# A nanobody against an antitoxin, side chain by side chain

How can a binder bury greasy side chains when charged ones lie right beside them? This site on the antitoxin posed that problem: its strands and helices presented leucines and phenylalanines among acidic and basic residues. Covering the former is usually favorable, while covering the latter costs hydration unless a polar partner compensates.

The target sequence was: MTVVYTRTGTPMGGKQSEALAYFRARAAAIKKNYGVEPEVKVRAGGPVGQVIMISRMKDLAEFEATKRRVIADTAEGKIPTAPDGVFASGEDALWLEL

The starting nanobody was: QVQLQESGGGSVQAGGSLKLSCAASGRPISEYLVGWFRQAPGQDREFVATILQDGITYYADSVKGRFTISRDNAKNTGYLQMNSLKPEDTAVYYCAALDVVRRRYADLYFYWGQGTQVTVSS

Predicted starting complex, target first:
């Protein structure tokens, strides 16, 4: 049962380039360190410059194991964190494919 | 935060049945995605089953048709009914609760019980 993890960010006005740069850097770090290949997309309508990163894993156990590693590696500075002042809002969500 | 305690583990012969319970305290179990995982010695933790807040269920292929996950929100307890048990089902079984929605890039977090041993002899 495939698990889809999403991170969505709505940038502050004038910060769209910085927001996209963060998401591309984080996606690249996740691919490099865990072999998960996140997709980065921009929203064509709705909140201006909204960006989403989408990761797919084979099940909840792979998600838990990857997330545990991401938390530890982020604390060690290996995974990019959202820069101050770039985002107005953000949401992480987990989806299960039917 | 939510605390979880598993019970109902034990030893059975192959073909037997067990029902595991996951008693939650501190927070309502209805606020979480509830899952069961298992771990045999020297192996990574394996997904077994999950029940969503709306009651939809998912199973690993290895247990589909033999195991049934459920919950009783009034008793604040999740369950795993295990039928047609096989020696390969021998493991420590863990109940987990996951808050599946976060804001402002807060990390999603799994809350775990301490585990209950299931041993299936041939």
């Amino acid at each position: 049962m495939t698990v889809v993890y999403t991170r969505t960010g709505t940038p502050m006005g004038g910060k769209q380039s910085e927001a996209l740069a963060y998401f591309r850097a984080r996606a690249a770090a996740i691919k490099k360190n865990y072999g998960v290949e996140p997709e980065v997309k921009v929203r064509a309508g709705g909140p201006v410059g909204q960006v989403i990163m989408i990761s797919r894993m084979k099940d909840l156990a792979e998600f838990e194991a990857t997330k545990r590693r991401v938390i530890a590696d982020t604390a060690e500075g290996k995974i990019p964190t959202a820069p101050d002042g770039v985002f107005a809002s953000g949401e992480d969500a987990l989806w299960l494919e039917l | 935060q939510v605390q979880l305690q598993e019970s109902g583990g034990g030893s059975v012969q192959a073909g037997g049945s067990l029902k595991l319970s996951c008693a939650a305290s501190g927070r309502p179990i209805s606020e979480y995605l509830v899952g069961w995982f298992r771990q045999a010695p020297g192996q990574d933790r394996e997904f077994v089953a999950t029940i969503l807040q709306d009651g939809i269920t998912y199973y690993a292929d290895s247990v589909k048709g033999r195991f049934t996950i459920s919950r009783d929100n009034a008793k604040n307890t999740g369950y795993l009914q295990m039928n047609s048990l096989k020696p390969e089902d021998t493991a420590v079984y863990y109940c987990a609760a996951l808050d599946v929605v976060r804001r402002r890039y807060a990390d999603l977090y799994f809350y775990w019980g301490q585990g209950t041993q299931v041993t299936v002899s041939s």

Residues are numbered sequentially along each chain, without an antibody numbering scheme. All structures were computed, and every effect described comes from a model's assessment of the interface rather than from measurement.

In the starting model, the nanobody's CDR3 loop made backbone hydrogen bonds with target Gly90, Asp92 and Leu94, while its framework and CDR2 covered the area around target Leu60 and Leu96. Each mutant was compared with the working design, meaning the best one so far, initially the starting nanobody.

## Phe110 to Ser

Changing the binder's Phe110 to Ser left predicted binding about the same. This CDR3 ring had rested on target Phe63 and Glu64, whereas serine hydrogen-bonded to Glu64 and Lys67. Binder Leu33, Leu98 and Leu108 also gained contacts, so new interactions may have offset the lost ring. Phe110 stayed.

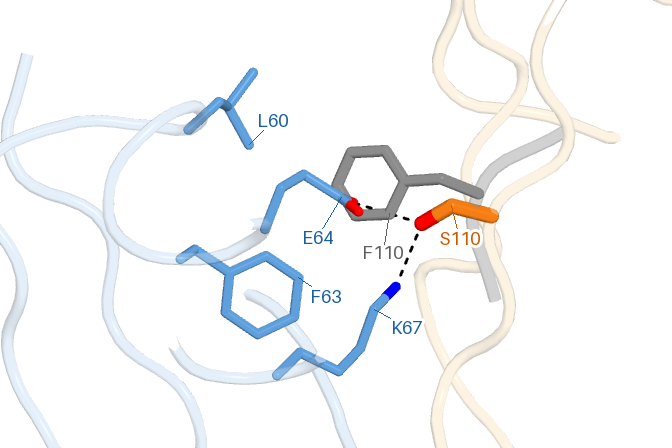
Phe110 to Ser, with the old side chain in gray, the new one in orange, and target Leu60, Phe63, Glu64 and Lys67 in blue. Each close-up shows one of several predicted models, with close polar atoms joined by dashes; the discussion ignores those that don't recur across predictions.

## Tyr105 to Val

The Tyr105 to Val mutant ranked about level with the working design. In CDR3, tyrosine had touched target Arg7, Thr8, Phe23, Ala82, Phe87 and Gly90. Valine instead met Tyr5, Asp92 and Ala93, with a backbone hydrogen bond to Lys67, and binder Ala106 gained one to target Asp92. The loop apparently found a comparable arrangement, and tyrosine was retained.

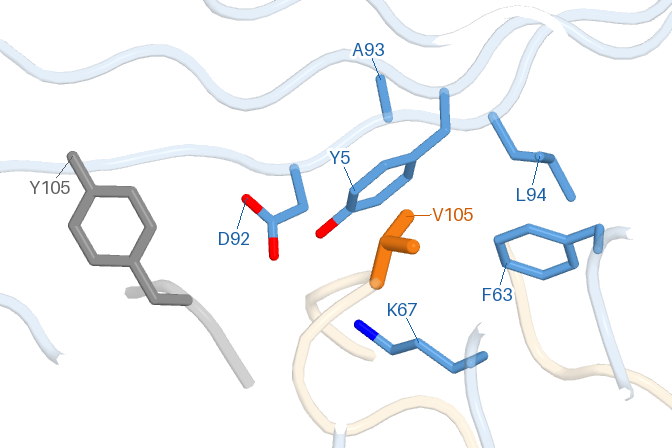
Tyr105 to Val near target Tyr5, Lys67, Asp92 and Ala93, with the old binder laid onto the new pose.

## Leu98 to His

Replacing the binder's Leu98 with His was expected to reduce affinity. This CDR3 leucine had only grazed target Phe63 and Leu94, and the mutant could not be placed with confidence. A polar ring may have suited these nonpolar surroundings poorly, but leucine stayed without a firm structural explanation.

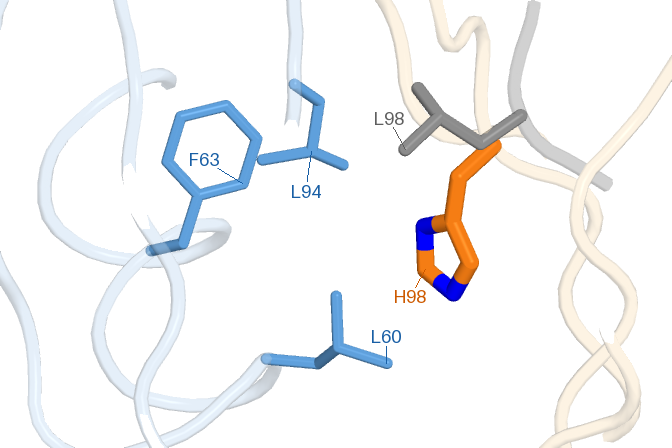
Leu98 to His beside target Leu60, Phe63 and Leu94.

## Phe110 to Tyr

With Tyr in place of binder Phe110, predicted binding was far weaker. Only a hydroxyl had been added to the ring that lay against target Phe63 and Glu64, yet no reliable complex emerged. The cause remained unclear, and the change was rejected.

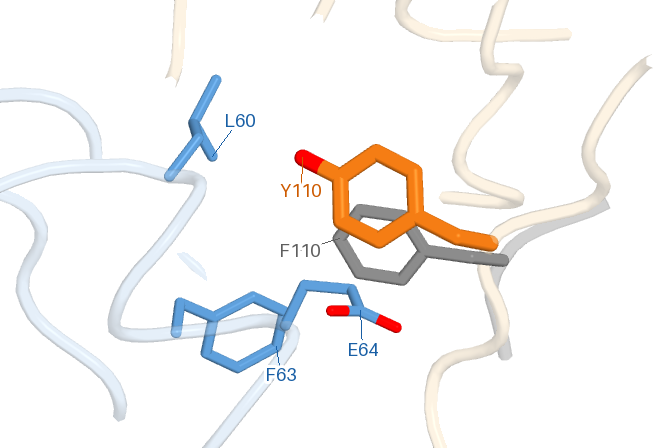
Phe110 to Tyr with target Leu60, Phe63 and Glu64.

## Arg104 to Gln

Arg104 to Gln, in CDR3, made no appreciable difference to the ranking. Both residues formed the same backbone hydrogen bond with target Gly90. Main-chain pairing does not require a charged side chain, which probably explained the tolerance. Arginine remained.

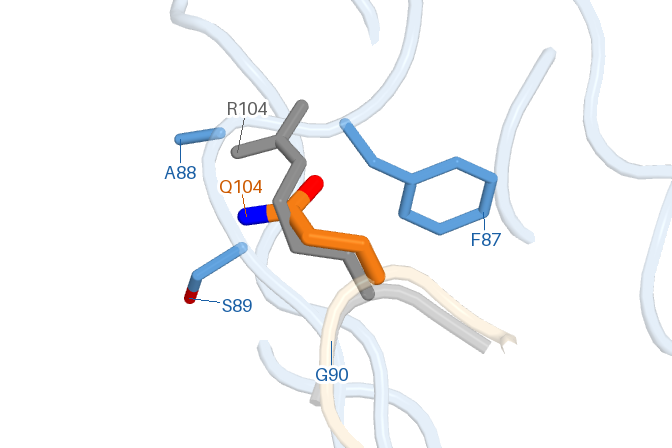
Arg104 to Gln alongside target Phe87, Ala88, Ser89 and Gly90.

## Tyr58 to Ser

Predicted binding held roughly steady when binder Tyr58 became Ser. The CDR2 tyrosine had spanned target Met1, Leu96 and Leu98, while serine reached only Met1. The leucine contacts thus seemed dispensable, or their loss was balanced by removing a cost of tyrosine. The change was not adopted.

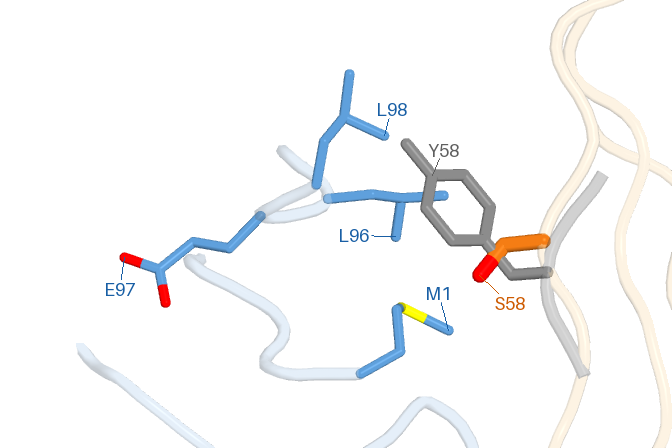
Tyr58 to Ser near target Met1, Leu96, Glu97 and Leu98.

## Phe110 to His

The binder's Phe110 to His mutant ranked far worse. Histidine offered a smaller, more polar ring to target Phe63 and Glu64, but its modelled placement was too uncertain to interpret. Polarity alone could not be blamed, since serine had been tolerated. Phenylalanine was kept.

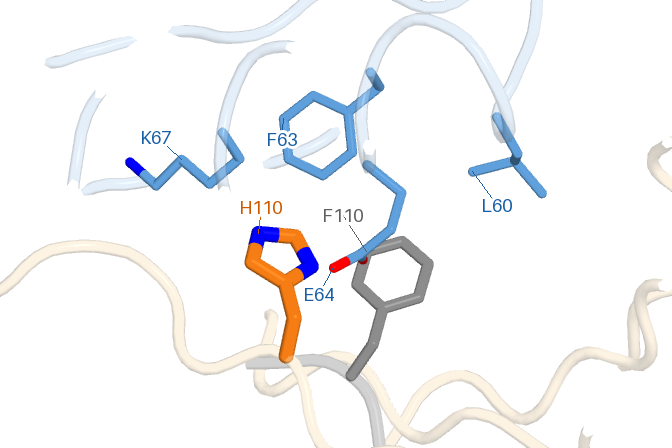
Phe110 to His with target Leu60, Phe63, Glu64 and Lys67.

## Phe110 to Leu

Substituting Leu for binder Phe110 was expected to reduce affinity sharply. Leucine preserved hydrophobicity, but no trustworthy pose showed it replacing the flat ring against target Phe63 and Glu64. Being nonpolar was evidently insufficient, and the change was discarded.

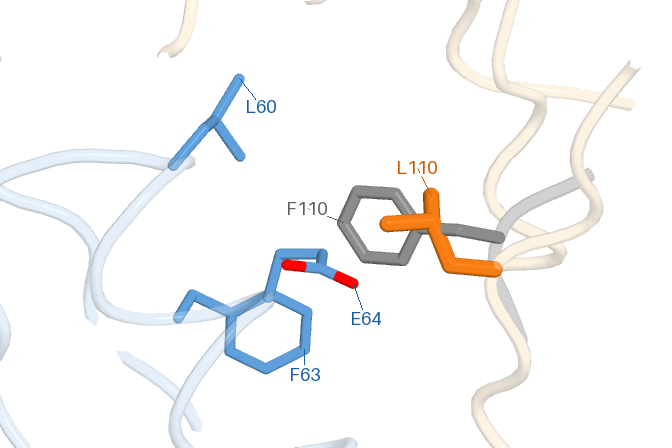
Phe110 to Leu beside target Leu60, Phe63 and Glu64.

## Tyr105 to Phe

Changing binder Tyr105 to Phe was expected to enhance affinity. The ring kept its contacts with target Arg7, Phe23, Ala82, Phe87 and Gly90, exchanged Thr8 for Gly9, and the residue gained a backbone hydrogen bond to Arg7. Binder Leu108 also reached target Asp92.

Removing the hydroxyl plausibly spared the cost of burying a polar group in a largely nonpolar pocket. Valine had lacked that hydroxyl too, but had not occupied the pocket. This mutant became the working design.

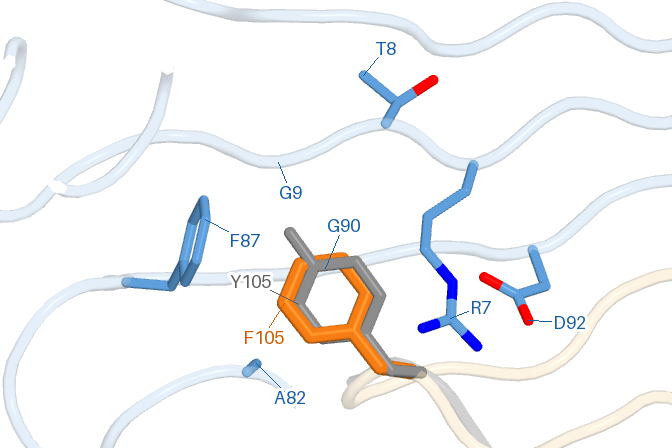
Tyr105 to Phe among target Arg7, Thr8, Gly9, Ala82, Phe87, Gly90 and Asp92.

## Leu33 to Tyr

Predicted binding became much weaker with Leu33 changed to Tyr in CDR1. Leucine had brushed target Leu60, and tyrosine made similarly slight contact with Leu94. These contacts did not explain the drop, though the larger ring might have disturbed neighboring binder loops. Leucine stayed.

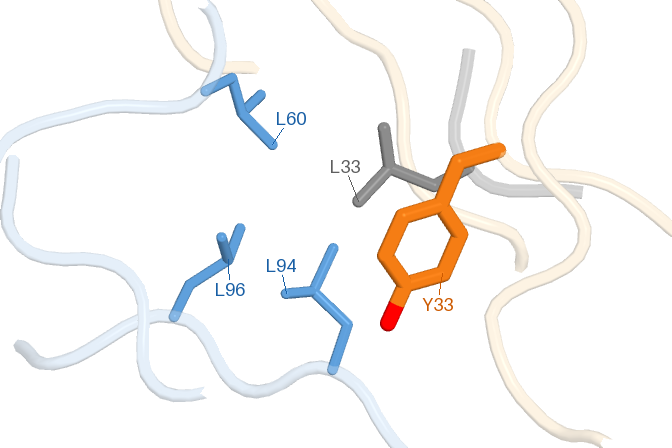
Leu33 to Tyr near target Leu60, Leu94 and Leu96.

## Phe110 to Arg

Arg in place of binder Phe110 ranked far below the working design. Arginine might in principle have paired with target Glu64, but the ring's contact with Phe63 and Glu64 gave way to an unreliable model. A nearby opposite charge did not guarantee a salt bridge, and the change was dropped.

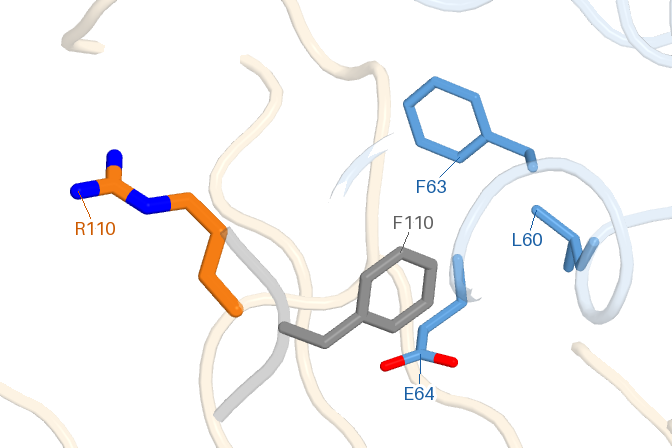
Phe110 to Arg with target Leu60, Phe63 and Glu64, the mutant laid onto the earlier design's pose.

## Leu52 to Lys

Leu52 to Lys, in CDR2, was expected to leave affinity essentially unchanged. Both side chains lay against target Leu96, although binder Phe47 lost contact with target Met1. Lysine's hydrocarbon stem could presumably stand in for leucine. The working design kept Leu52.

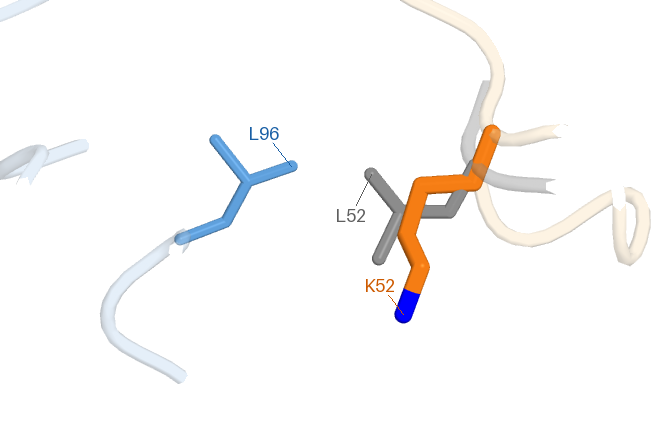
Leu52 to Lys next to target Leu96.

## Arg104 to Lys

Exchanging binder Arg104 for Lys scarcely moved the ranking. The backbone hydrogen bond with target Gly90 persisted, as it had with glutamine, supporting the inference that the main chain mattered most here. Arginine was again retained.

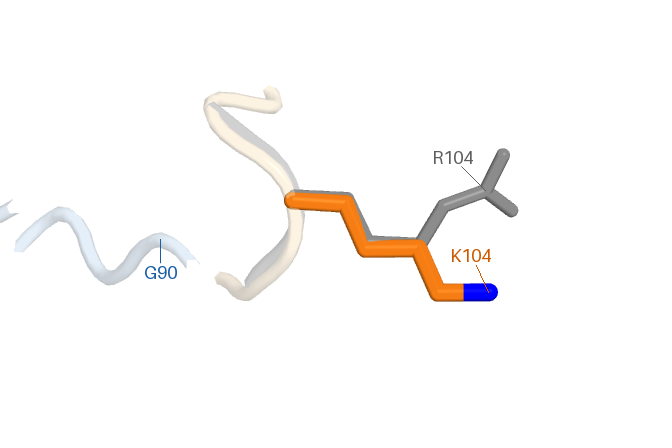
Arg104 to Lys next to target Gly90.

## Arg102 to Ser

Predicted binding was stronger after Arg102 became Ser in CDR3. The backbone hydrogen bond with target Asp92 survived. Elsewhere, binder Asp107 lost its salt bridge to target Arg7 and its packing against Lys67, but also moved away from the like-charged Asp92.

Relief of that repulsion may have helped, or a small side chain may have let the loop settle more easily; the contacts did not decide between these readings. Ser102 joined Phe105 in the working design.

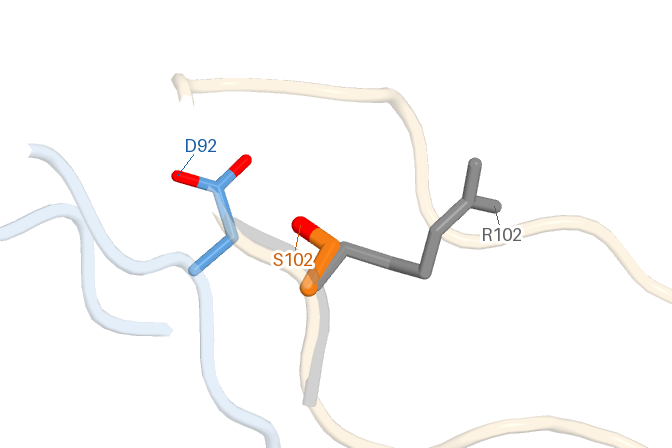
Arg102 to Ser next to target Asp92.

## Phe110 to Trp

The binder's Phe110 to Trp mutant ranked worse. The larger ring still touched target Phe63 and Glu64 and reached Leu60, while binder Leu98 gained contact with target Phe63. However, framework Arg45 came near target Arg68, and their repulsion may have offset the extra packing. Phe110 remained, with no simple rule of size or polarity accounting for all its substitutions.

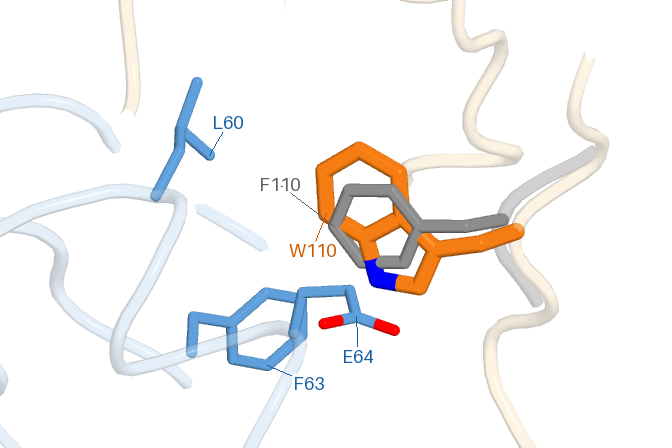
Phe110 to Trp with target Leu60, Phe63 and Glu64.

## Thr50 to Tyr

Changing Thr50 to Tyr in CDR2 was expected to reduce affinity greatly. Threonine had touched target Leu60; tyrosine reached Leu96 as well, but binder Phe47 lost its hold on Leu60. Binder Asp107 regained its interactions with target Arg7 and Lys67, along with its unfavorable proximity to Asp92. The bulky ring may have crowded out a useful framework contact, and threonine was kept.

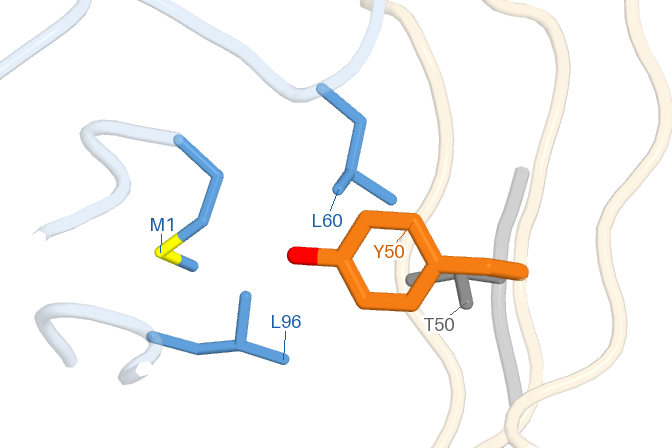
Thr50 to Tyr near target Met1, Leu60 and Leu96.

## Tyr58 to Phe

Binder Tyr58 to Phe ranked better than the working design. The ring touched the same target residues, Met1, Leu96 and Leu98, so no new contact explained the gain. Their nonpolar side chains may have favored a ring without a hydroxyl, whereas serine had given up the ring and stayed polar. Phe58 was carried forward.

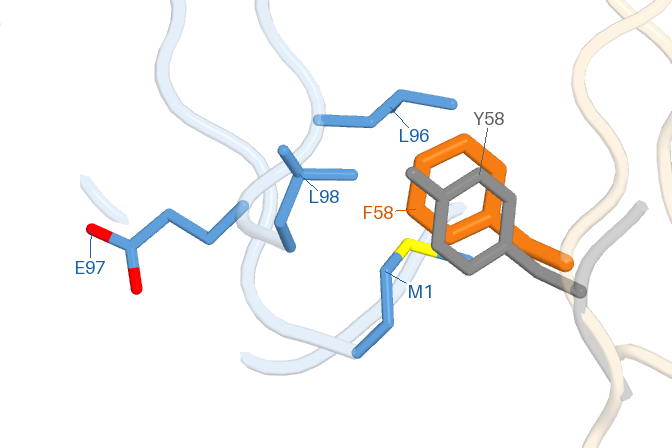
Tyr58 to Phe beside target Met1, Leu96, Glu97 and Leu98.

## Val101 to Glu

With Val101 changed to Glu in CDR3, predicted binding was much as before. Valine had leaned on target Glu91, while glutamate only skimmed Asp92 and Ala93. Binder Leu98 settled more closely against target Phe63 and Leu94, perhaps compensating for an acid placed near an acidic strand. Valine stayed.

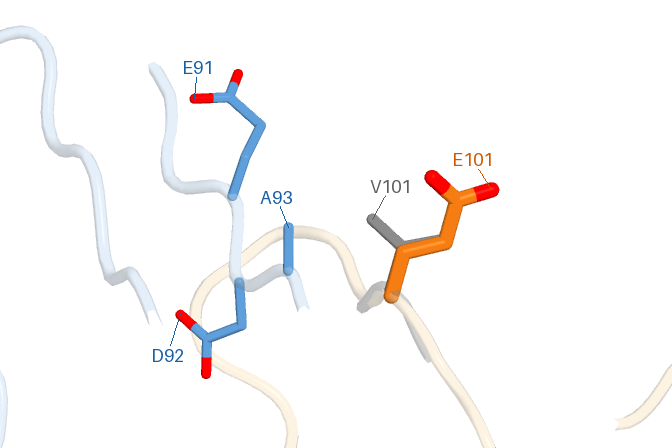
Val101 to Glu near target Glu91, Asp92 and Ala93.

## What this target wants from a binder

The best design combined Tyr105 to Phe, Arg102 to Ser and Tyr58 to Phe. It ranked far better than the starting nanobody, with a confidently predicted interface.

Its sequence was: QVQLQESGGGSVQAGGSLKLSCAASGRPISEYLVGWFRQAPGQDREFVATILQDGITFYADSVKGRFTISRDNAKNTGYLQMNSLKPEDTAVYYCAALDVVSRRFADLYFYWGQGTQVTVSS

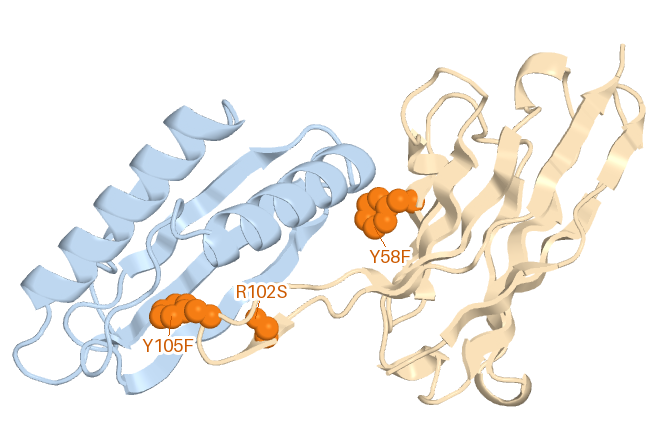
The whole final complex, with the target in pale blue, the binder in pale orange, and side chains differing from the start as orange spheres.

The predictions favored a CDR3 whose backbone at Val100, Ser102 and Arg104 paired with target Leu94, Asp92 and Gly90. Small, neutral serine was preferred to arginine at binder position 102, while position 104 tolerated glutamine or lysine. In the final model, binder Arg103 formed a salt bridge with target Glu91, and binder Asp107 bridged target Arg7 and Lys67. Asp107 was also near target Asp92 again, so escaping that repulsion was apparently not required.

The models preferred phenylalanine to tyrosine on nonpolar surfaces: binder Phe105 by target Phe23, Ala82 and Phe87, and binder Phe58 over target Met1, Leu96 and Leu98. Framework Phe37 and Phe47, together with the compact Thr50, covered target Leu60. Against target Phe63 and Glu64, binder position 110 favored phenylalanine, matched only by serine among the replacements tried.

The predictions argued against tyrosine at binder positions 33 and 50, histidine at 98, and tyrosine, histidine, leucine, arginine or tryptophan at 110. Overall, they favored preserving the backbone pairing and trimming unneeded polar groups over adding bulk to reach more of the target.